A binder for this site on a B12-binding domain-containing protein, from unclassified Candidatus Bathyarchaeota, faced a mixed chemical problem. Charged side chains sat beside hydrophobic ones on the helices, while nearby strands and loops offered glycines, serines and polar backbone. Covering a greasy surface generally pays, but burying a charge or a backbone amide is costly unless something replaces its water.

Target sequence: MRKKNKKTRILLSKVGVDVHDRGLKVIAAALRDAGMEVIYLGASRFQDEIVKSAEEEDVDAIGISSMEGMHHVKIPELMKELREKKIEVPVVCGGIIPMNEANDLKERHGVYEVFSPGSTLKEIVECFRKCTS

Starting binder, a 122-residue nanobody: EVKLVESGGGLVQPGGSLRLSCAASGFTSPIFSMAWYRQTPGKQRDLVADIFVDGITDYGDSVKGRFTISRDNTKNTVYLQMNSLKPEDTAVYYCTAVDENFYGGTEEYYSWGQGTQVTVSS

In silico complex, binder last:
């Protein structure tokens, strides 16, 4: 774990369809403006690519965007693979995720926090700051 | 209170150039990103170009190499230099901006300007 003189390193990725997603790029810019380093994988990533990048880049947290409705399958699979590789960093999710499914992701699958499209950038940045401190 | 004002649209021949401007005011926090979108009748607004506070830019595939986004931070103004214009670039061009009070991920929460018409025709 890197602490002194190192920026907090956040991996950002979207699971699902390869769509140009300005929202995730805006979050990346807000995290960088807050003094964090961002590894941006973009869209249409499989769980193994996300896990590999998190390991290779020695990230402090992972942010996942899901706007297509496959979060109830793909995010639990990601969490399982992270556990199998002993990658114990916080995972924050955002997107179009109903409240009951958001609660299930947090309570059953170990997701740190889930944001809806109505969340502010300030809230998201503070979440990453808190979970990596 | 947030205001975005686009200007610089007009009629131009194919192969010509235009420069659009967008001035932002009324934001109470630093602007993280400014962007241009365009819309033709009956279609969704499409991203044309982004510029972020750290200087990173991004472009729609159909405009890469022809359009350049730039920003004057002293005036909270973004520009779109459009070169080698094609009839397919005909659209209303809209500006948007994002600060820390932006409600994440969806375009329905964006503040938009009134738009400026660009018409590329012989």
């Amino acid at each position: 774990m890197r602490k002194k003189n190192k920026k907090t390193r956040i991996l950002l990725s979207k699971v699902g369809v390869d769509v140009h997603d300005r929202g995730l790029k805006v979050i990346a810019a807000a995290l960088r403006d807050a003094g964090m380093e961002v590894i941006y994988l973009g869209a249409s990533r499989f769980q193994d690519e996300i896990v590999k990048s998190a390991e290779e880049e020695d990230v402090d947290a992972i942010g996942i965007s899901s706007m297509e409705g496959m979060h109830h399958v793909k995010i639990p699979e990601l969490m399982k693979e992270l556990r199998e590789k002993k990658i114990e960093v916080p995972v924050v999710c955002g997107g179009i995720i109903p409240m009951n499914e958001a609660n299930d992701l947090k309570e059953r699958h170990g997701v740190y926090e889930v944001f809806s499209p109505g969340s502010t950038l300030k809230e998201i940045v503070e979440c990453f700051r808190k979970c990596t401190s | 209170e947030v205001k975005l004002v686009e200007s610089g649209g007009g009629l131009v021949q194919p192969g010509g150039s235009l420069r659009l401007s967008c001035a932002a005011s009324g934001f109470t926090s630093p602007i993280f990103s400014m962007a241009w979108y365009r819309q033709t009748p009956g279609k969704q607004r499409d991203l044309v170009a982004d510029i972020f506070v750290d200087g990173i830019t991004d472009y729609g595939d159909s405009v890469k190499g022809r359009f350049t986004i730039s920003r004057d931070n002293t005036k909270n103004t973004v520009y779109l230099q459009m070169n080698s214009l094609k009839p397919e670039d005909t659209a209303v061009y809209y500006c948007t901006a994002v600060d820390e009070n932006f409600y994440g991920g969806t375009e329905e929460y964006y503040s938009w300007g009134q738009g400026t018409q660009v018409t590329v025709s012989s």

All structures and binding changes here were predicted by a computational model, not measured. Numbering runs sequentially along each chain rather than by an antibody scheme. Each step altered the best design so far, called the parent, and was compared with it.

Step 1 tried V53→M in CDR2, and predicted binding dropped. The valine had only grazed the target's D33, yet with methionine the nanobody could not be placed with confidence. So faint a contact did not explain the loss, and the starting design remained the parent.

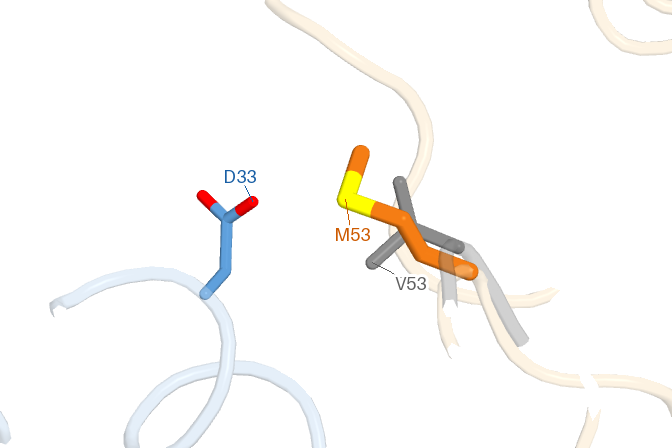
V53→M near target D33, with the old side chain in gray, the new one in orange and target residues in blue. In every panel, a dashed line is a polar contact in that particular model; the text goes by what most predictions agree on, which may be fewer bonds.

Step 2 made F52→V + D54→Q, which on this prediction weakened binding. In the parent's CDR2, F52 lay against target K25, V26 and A29, while D54 formed a salt bridge with target R32. The variant gave up both the ring and the charge and had no reliable binding mode. Either substitution could have been responsible, and neither was kept.

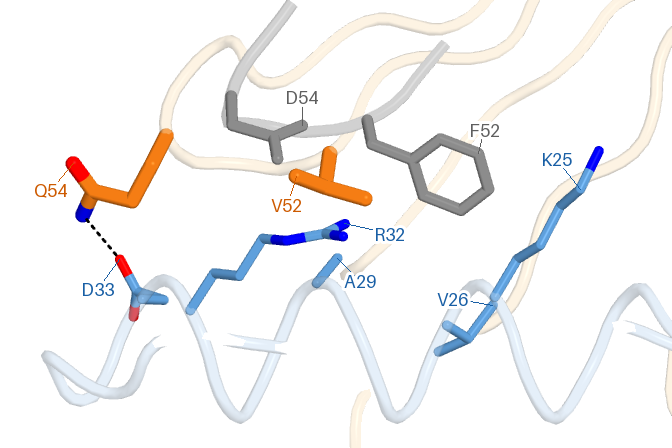
F52→V + D54→Q with target K25, V26, A29, R32 and D33.

Step 3 was Y109→E in CDR3, and the predicted outcome was about the same affinity. The tyrosine had rested on target P117 and G118, whereas glutamate found no steady partner. Elsewhere, binder Y103 gained a hydrogen bond to the backbone of target G95, and binder F102 let go of target L121. Gains and losses may have cancelled, and the parent stayed.

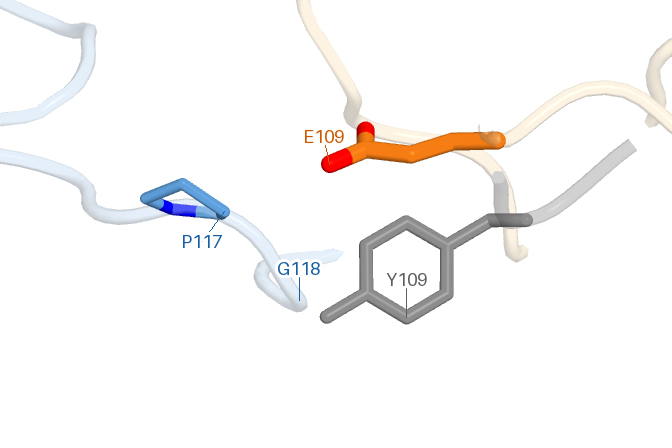
Y109→E with target P117 and G118.

With A35→G in CDR1, at step 4, affinity was expected to hold roughly steady. Removing the methyl group left little contact with target R22, which also lost its hydrogen bond to binder Y110. Binder T96 picked up packing and a hydrogen bond with that arginine, perhaps compensating. The parent kept its alanine.

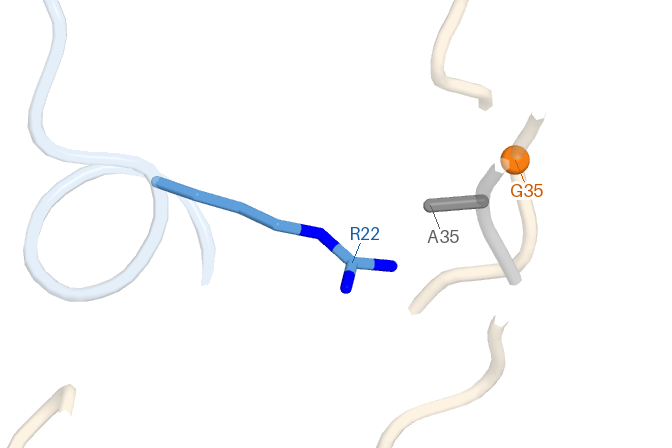
A35→G beside target R22.

The likely effect of step 5, D58→I in CDR2, was weaker binding in the model. The aspartate had made a hydrogen bond to target H20 and a salt bridge with target K25. Isoleucine can do neither, which probably explains why no convincing complex emerged. The substitution was dropped.

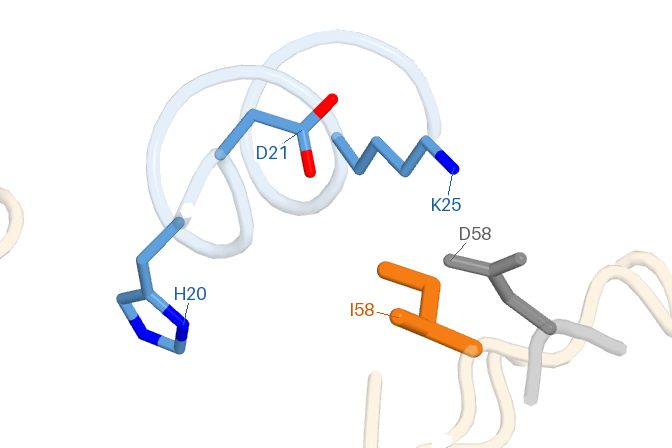
D58→I with target H20, D21 and K25.

In step 6, S33→I + G104→L seemed to hurt predicted binding. The binder's S33, in CDR1, had hydrogen-bonded to target R22, and its G104, in CDR3, had paired backbone to backbone with target S119. The variant's placement was uncertain, so the missing hydroxyl could not be separated from the added bulk at either position. Both substitutions were left behind.

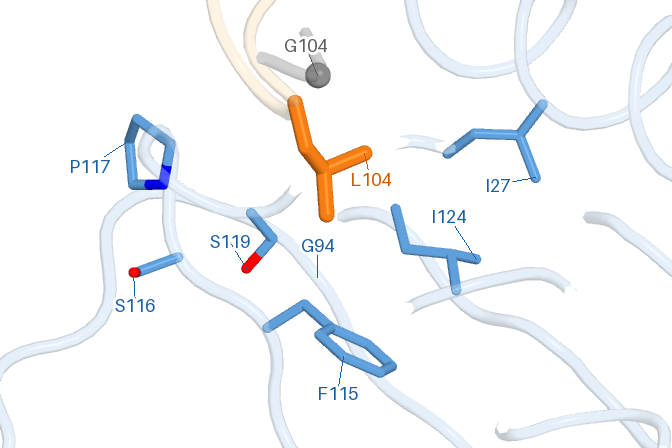
G104→L with target I27, G94, F115, S116, P117, S119 and I124.

Step 7 tried F52→I alone, and binding fell, per the model. The ring's packing against target K25, V26 and A29 gave way to a complex too uncertain to read. Together with step 2, this suggested that the helix suits a broad, flat ring better than a branched aliphatic group. Phenylalanine stayed.

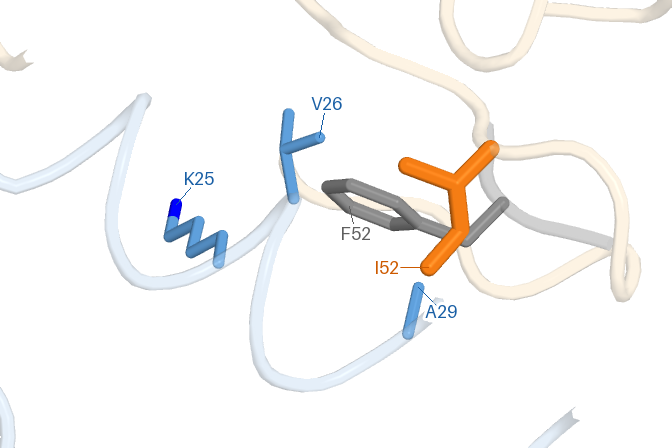
F52→I with target K25, V26 and A29.

Step 8 made G104→P, which on this prediction strengthened binding greatly. Proline has no amide hydrogen, and the glycine's backbone hydrogen bond with target S119 disappeared. In exchange, the ring nestled against target G23, I27 and I124, while binder E100 and Y103 added packing on target K122 and S119, respectively. Proline probably both covered hydrophobic surface and stiffened CDR3. This variant became the parent.

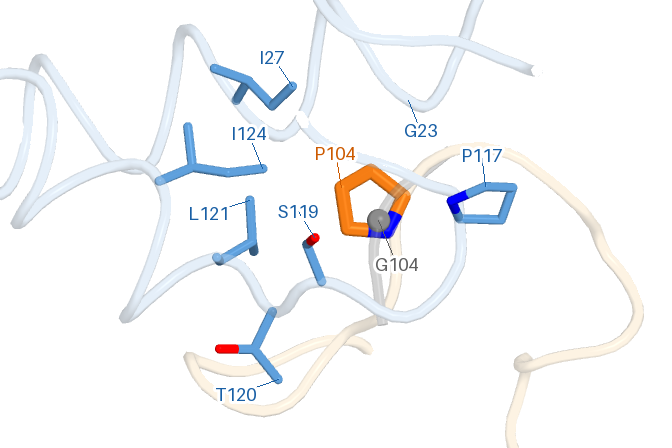
G104→P with target G23, I27, P117, S119, T120, L121 and I124.

Step 9 was S33→Y, and the predicted outcome was a large loss of affinity. Serine had offered target R22 a hydrogen bond at close range. Tyrosine also carries a hydroxyl, but at the far end of a ring that probably had no room there. The model found no dependable fit, and serine was retained.

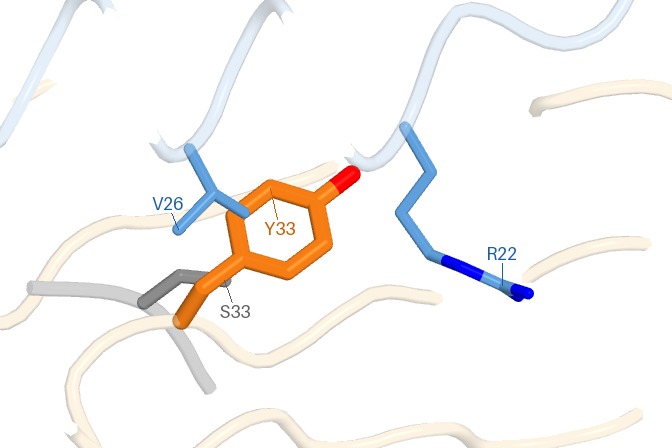
S33→Y with target R22 and V26.

With F102→L + Y103→R, at step 10, affinity was expected to fall sharply. In the parent's CDR3, F102 touched target V26 and L121 and shared a backbone hydrogen bond with the latter, while Y103 lay along target G118, S119 and T120. Replacing both rings and adding a positive charge left no trustworthy pose. The blame could not be divided, and the pair was discarded.

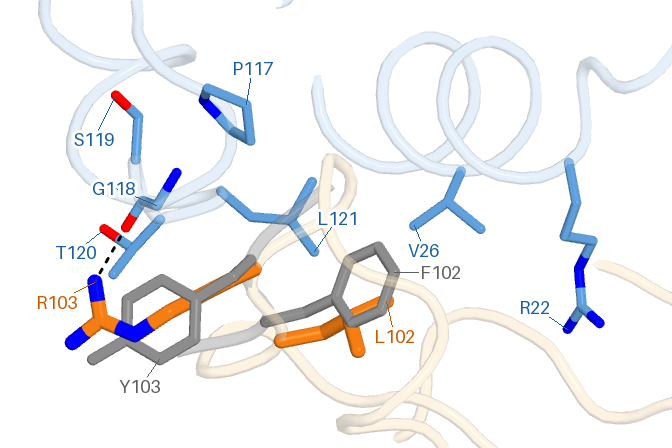
F102→L + Y103→R with target R22, V26, P117, G118, S119, T120 and L121.

The likely effect of step 11, F102→W, was much weaker computed binding. Tryptophan still reached target V26 but lost both the packing and the backbone hydrogen bond with target L121. Binder P104 also slipped off target I124, suggesting that the larger ring pushed the loop out of position. The parent was unchanged.

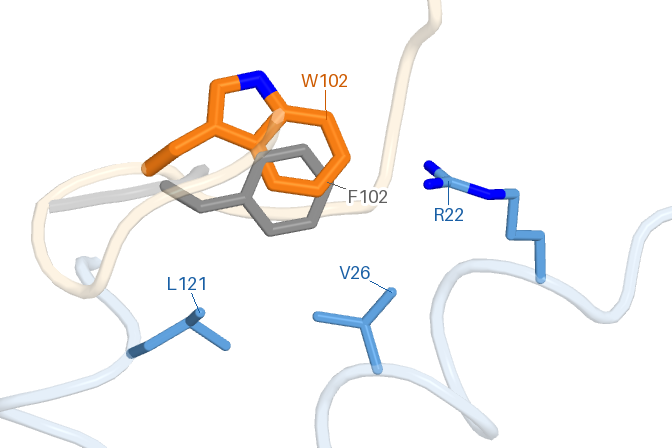
F102→W with target R22, V26 and L121.

In step 12, Y103→W seemed to hurt badly, by the model's estimate. Tyrosine had followed the target from G118 to T120, but the tryptophan variant could not be docked with any certainty. An indole may simply have been too wide for the space, and tyrosine stayed.

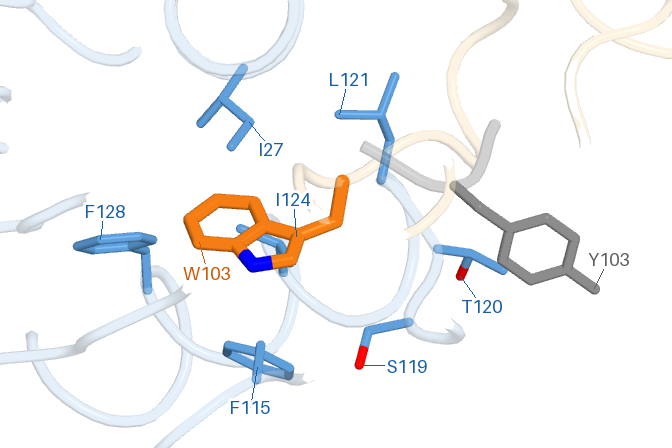
Y103→W laid onto the parent's pose, with target I27, F115, S119, T120, L121, I124 and F128.

Step 13 tried P30→K + G105→F, and predicted binding rose. In CDR1, proline had only brushed target D33, whereas lysine packed against it and formed a salt bridge. In CDR3, glycine had hardly reached target M67, whereas phenylalanine settled among target I27, M67, G94, G95, F115 and I124. A matched charge and a ring in a largely nonpolar pocket were both plausible gains, but neither was tested alone. Both passed into the new parent.

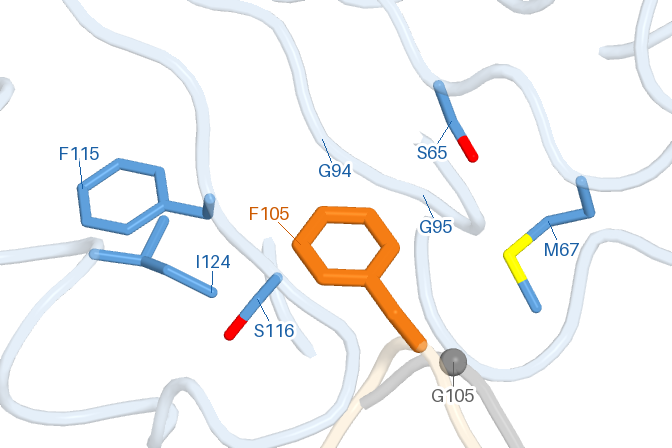
G105→F with target S65, M67, G94, G95, F115, S116 and I124.

Step 14 made V53→Q, which on this prediction weakened binding. Valine by now leaned on target D33, and glutamine did too, although binder F105 lost touch with target F115. The local contacts explained little. Since methionine had also fared worse, this position may prefer a short side chain, and valine remained.

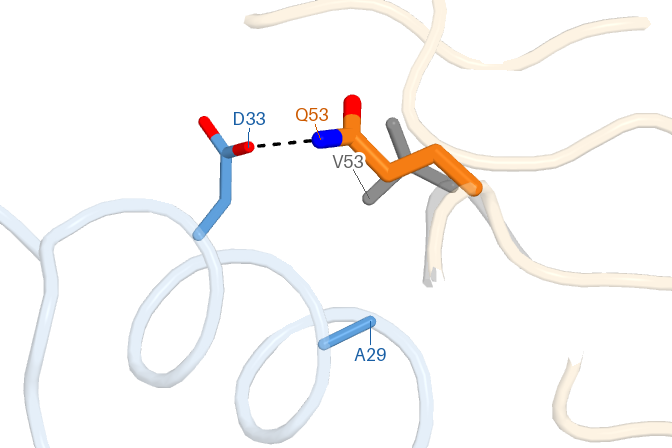
V53→Q with target A29 and D33.

Step 15 was V98→R in CDR3, and the predicted outcome was a loss of affinity. Arginine preserved the valine's contact with target V26, but target R22 changed partners, losing its hydrogen bond with binder S33 and gaining a salt bridge with binder D58. A long, positive side chain near that arginine may have disturbed its surroundings. The substitution was not kept.

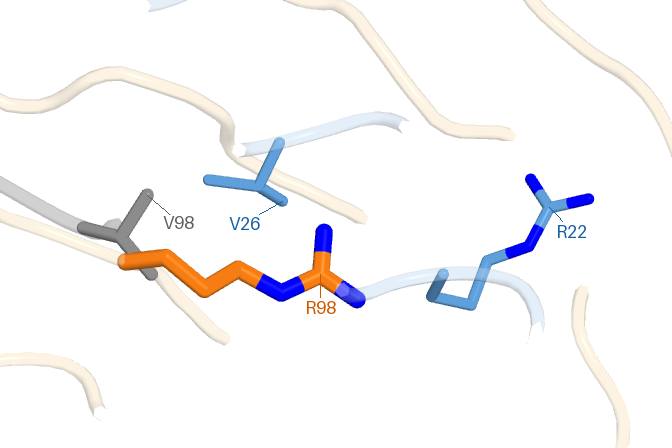
V98→R with target R22 and V26.

With F102→T, at step 16, affinity was expected to rise steeply. Threonine gave up the ring's contact with target V26 but kept the backbone hydrogen bond with target L121. Next door, binder Y103 left target G118 and T120 and hydrogen-bonded to the backbone of target G95. Set beside the tryptophan result, this suggested that the backbone link mattered more than bulk, and that a smaller residue let the loop seat better. The substitution was carried forward.

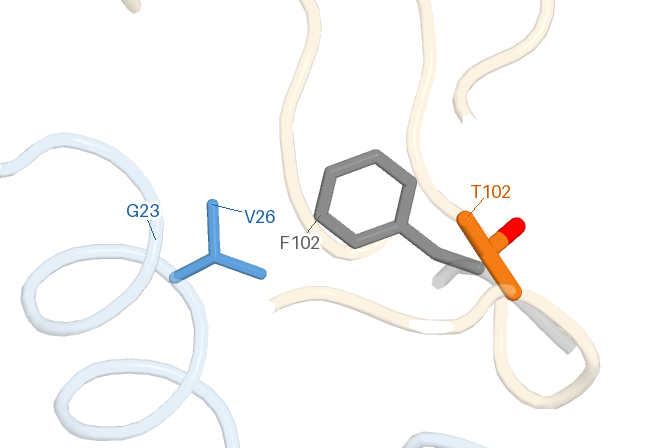
F102→T with target G23 and V26.

The best design overall carried P30→K + F102→T + G104→P + G105→F. It ranked far above the start in predicted binding, and its interface was modelled with confidence.

Final sequence: EVKLVESGGGLVQPGGSLRLSCAASGFTSKIFSMAWYRQTPGKQRDLVADIFVDGITDYGDSVKGRFTISRDNTKNTVYLQMNSLKPEDTAVYYCTAVDENTYPFTEEYYSWGQGTQVTVSS

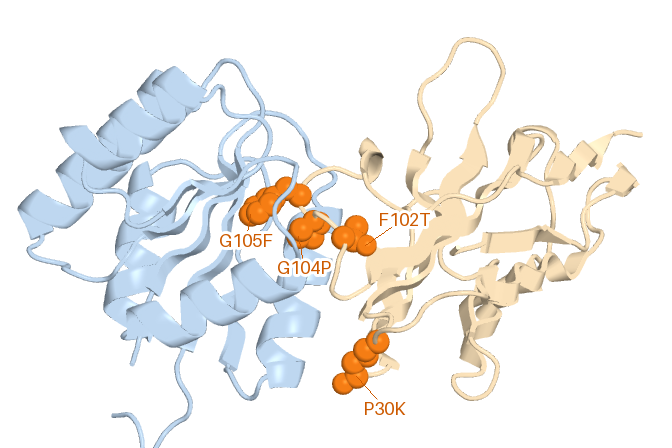
The whole final complex, with the target in pale blue, the binder in pale orange and the side chains that differ from the start as orange spheres.

The predictions favored a binder whose CDR3 tucked hydrophobic side chains against target I27 and I124. Proline at 104 had the clearest support, and phenylalanine at 105 arrived as half of a favorable pair. Alongside them, the model preferred a small threonine at 102, its backbone bonded to target L121, and a tyrosine at 103 that could hydrogen-bond to the backbone of target G95 and F115.

Along the target helix from R22 to D33, the predictions favored a nonpolar center with a polar rim. Binder F32, F52 and V98 together covered target V26, A29 and A30. Binder aspartates at 50, 54 and 58 met target R22, R32 and K25, respectively, while binder K30 paired with target D33 and the small binder S33 hydrogen-bonded to target R22.

The substitutions to avoid, on these predictions, were tryptophan at binder position 102 or 103, bulk at 33, longer side chains at 53, arginine at 98, and branched aliphatic replacements for the ring at 52 or the acid at 58.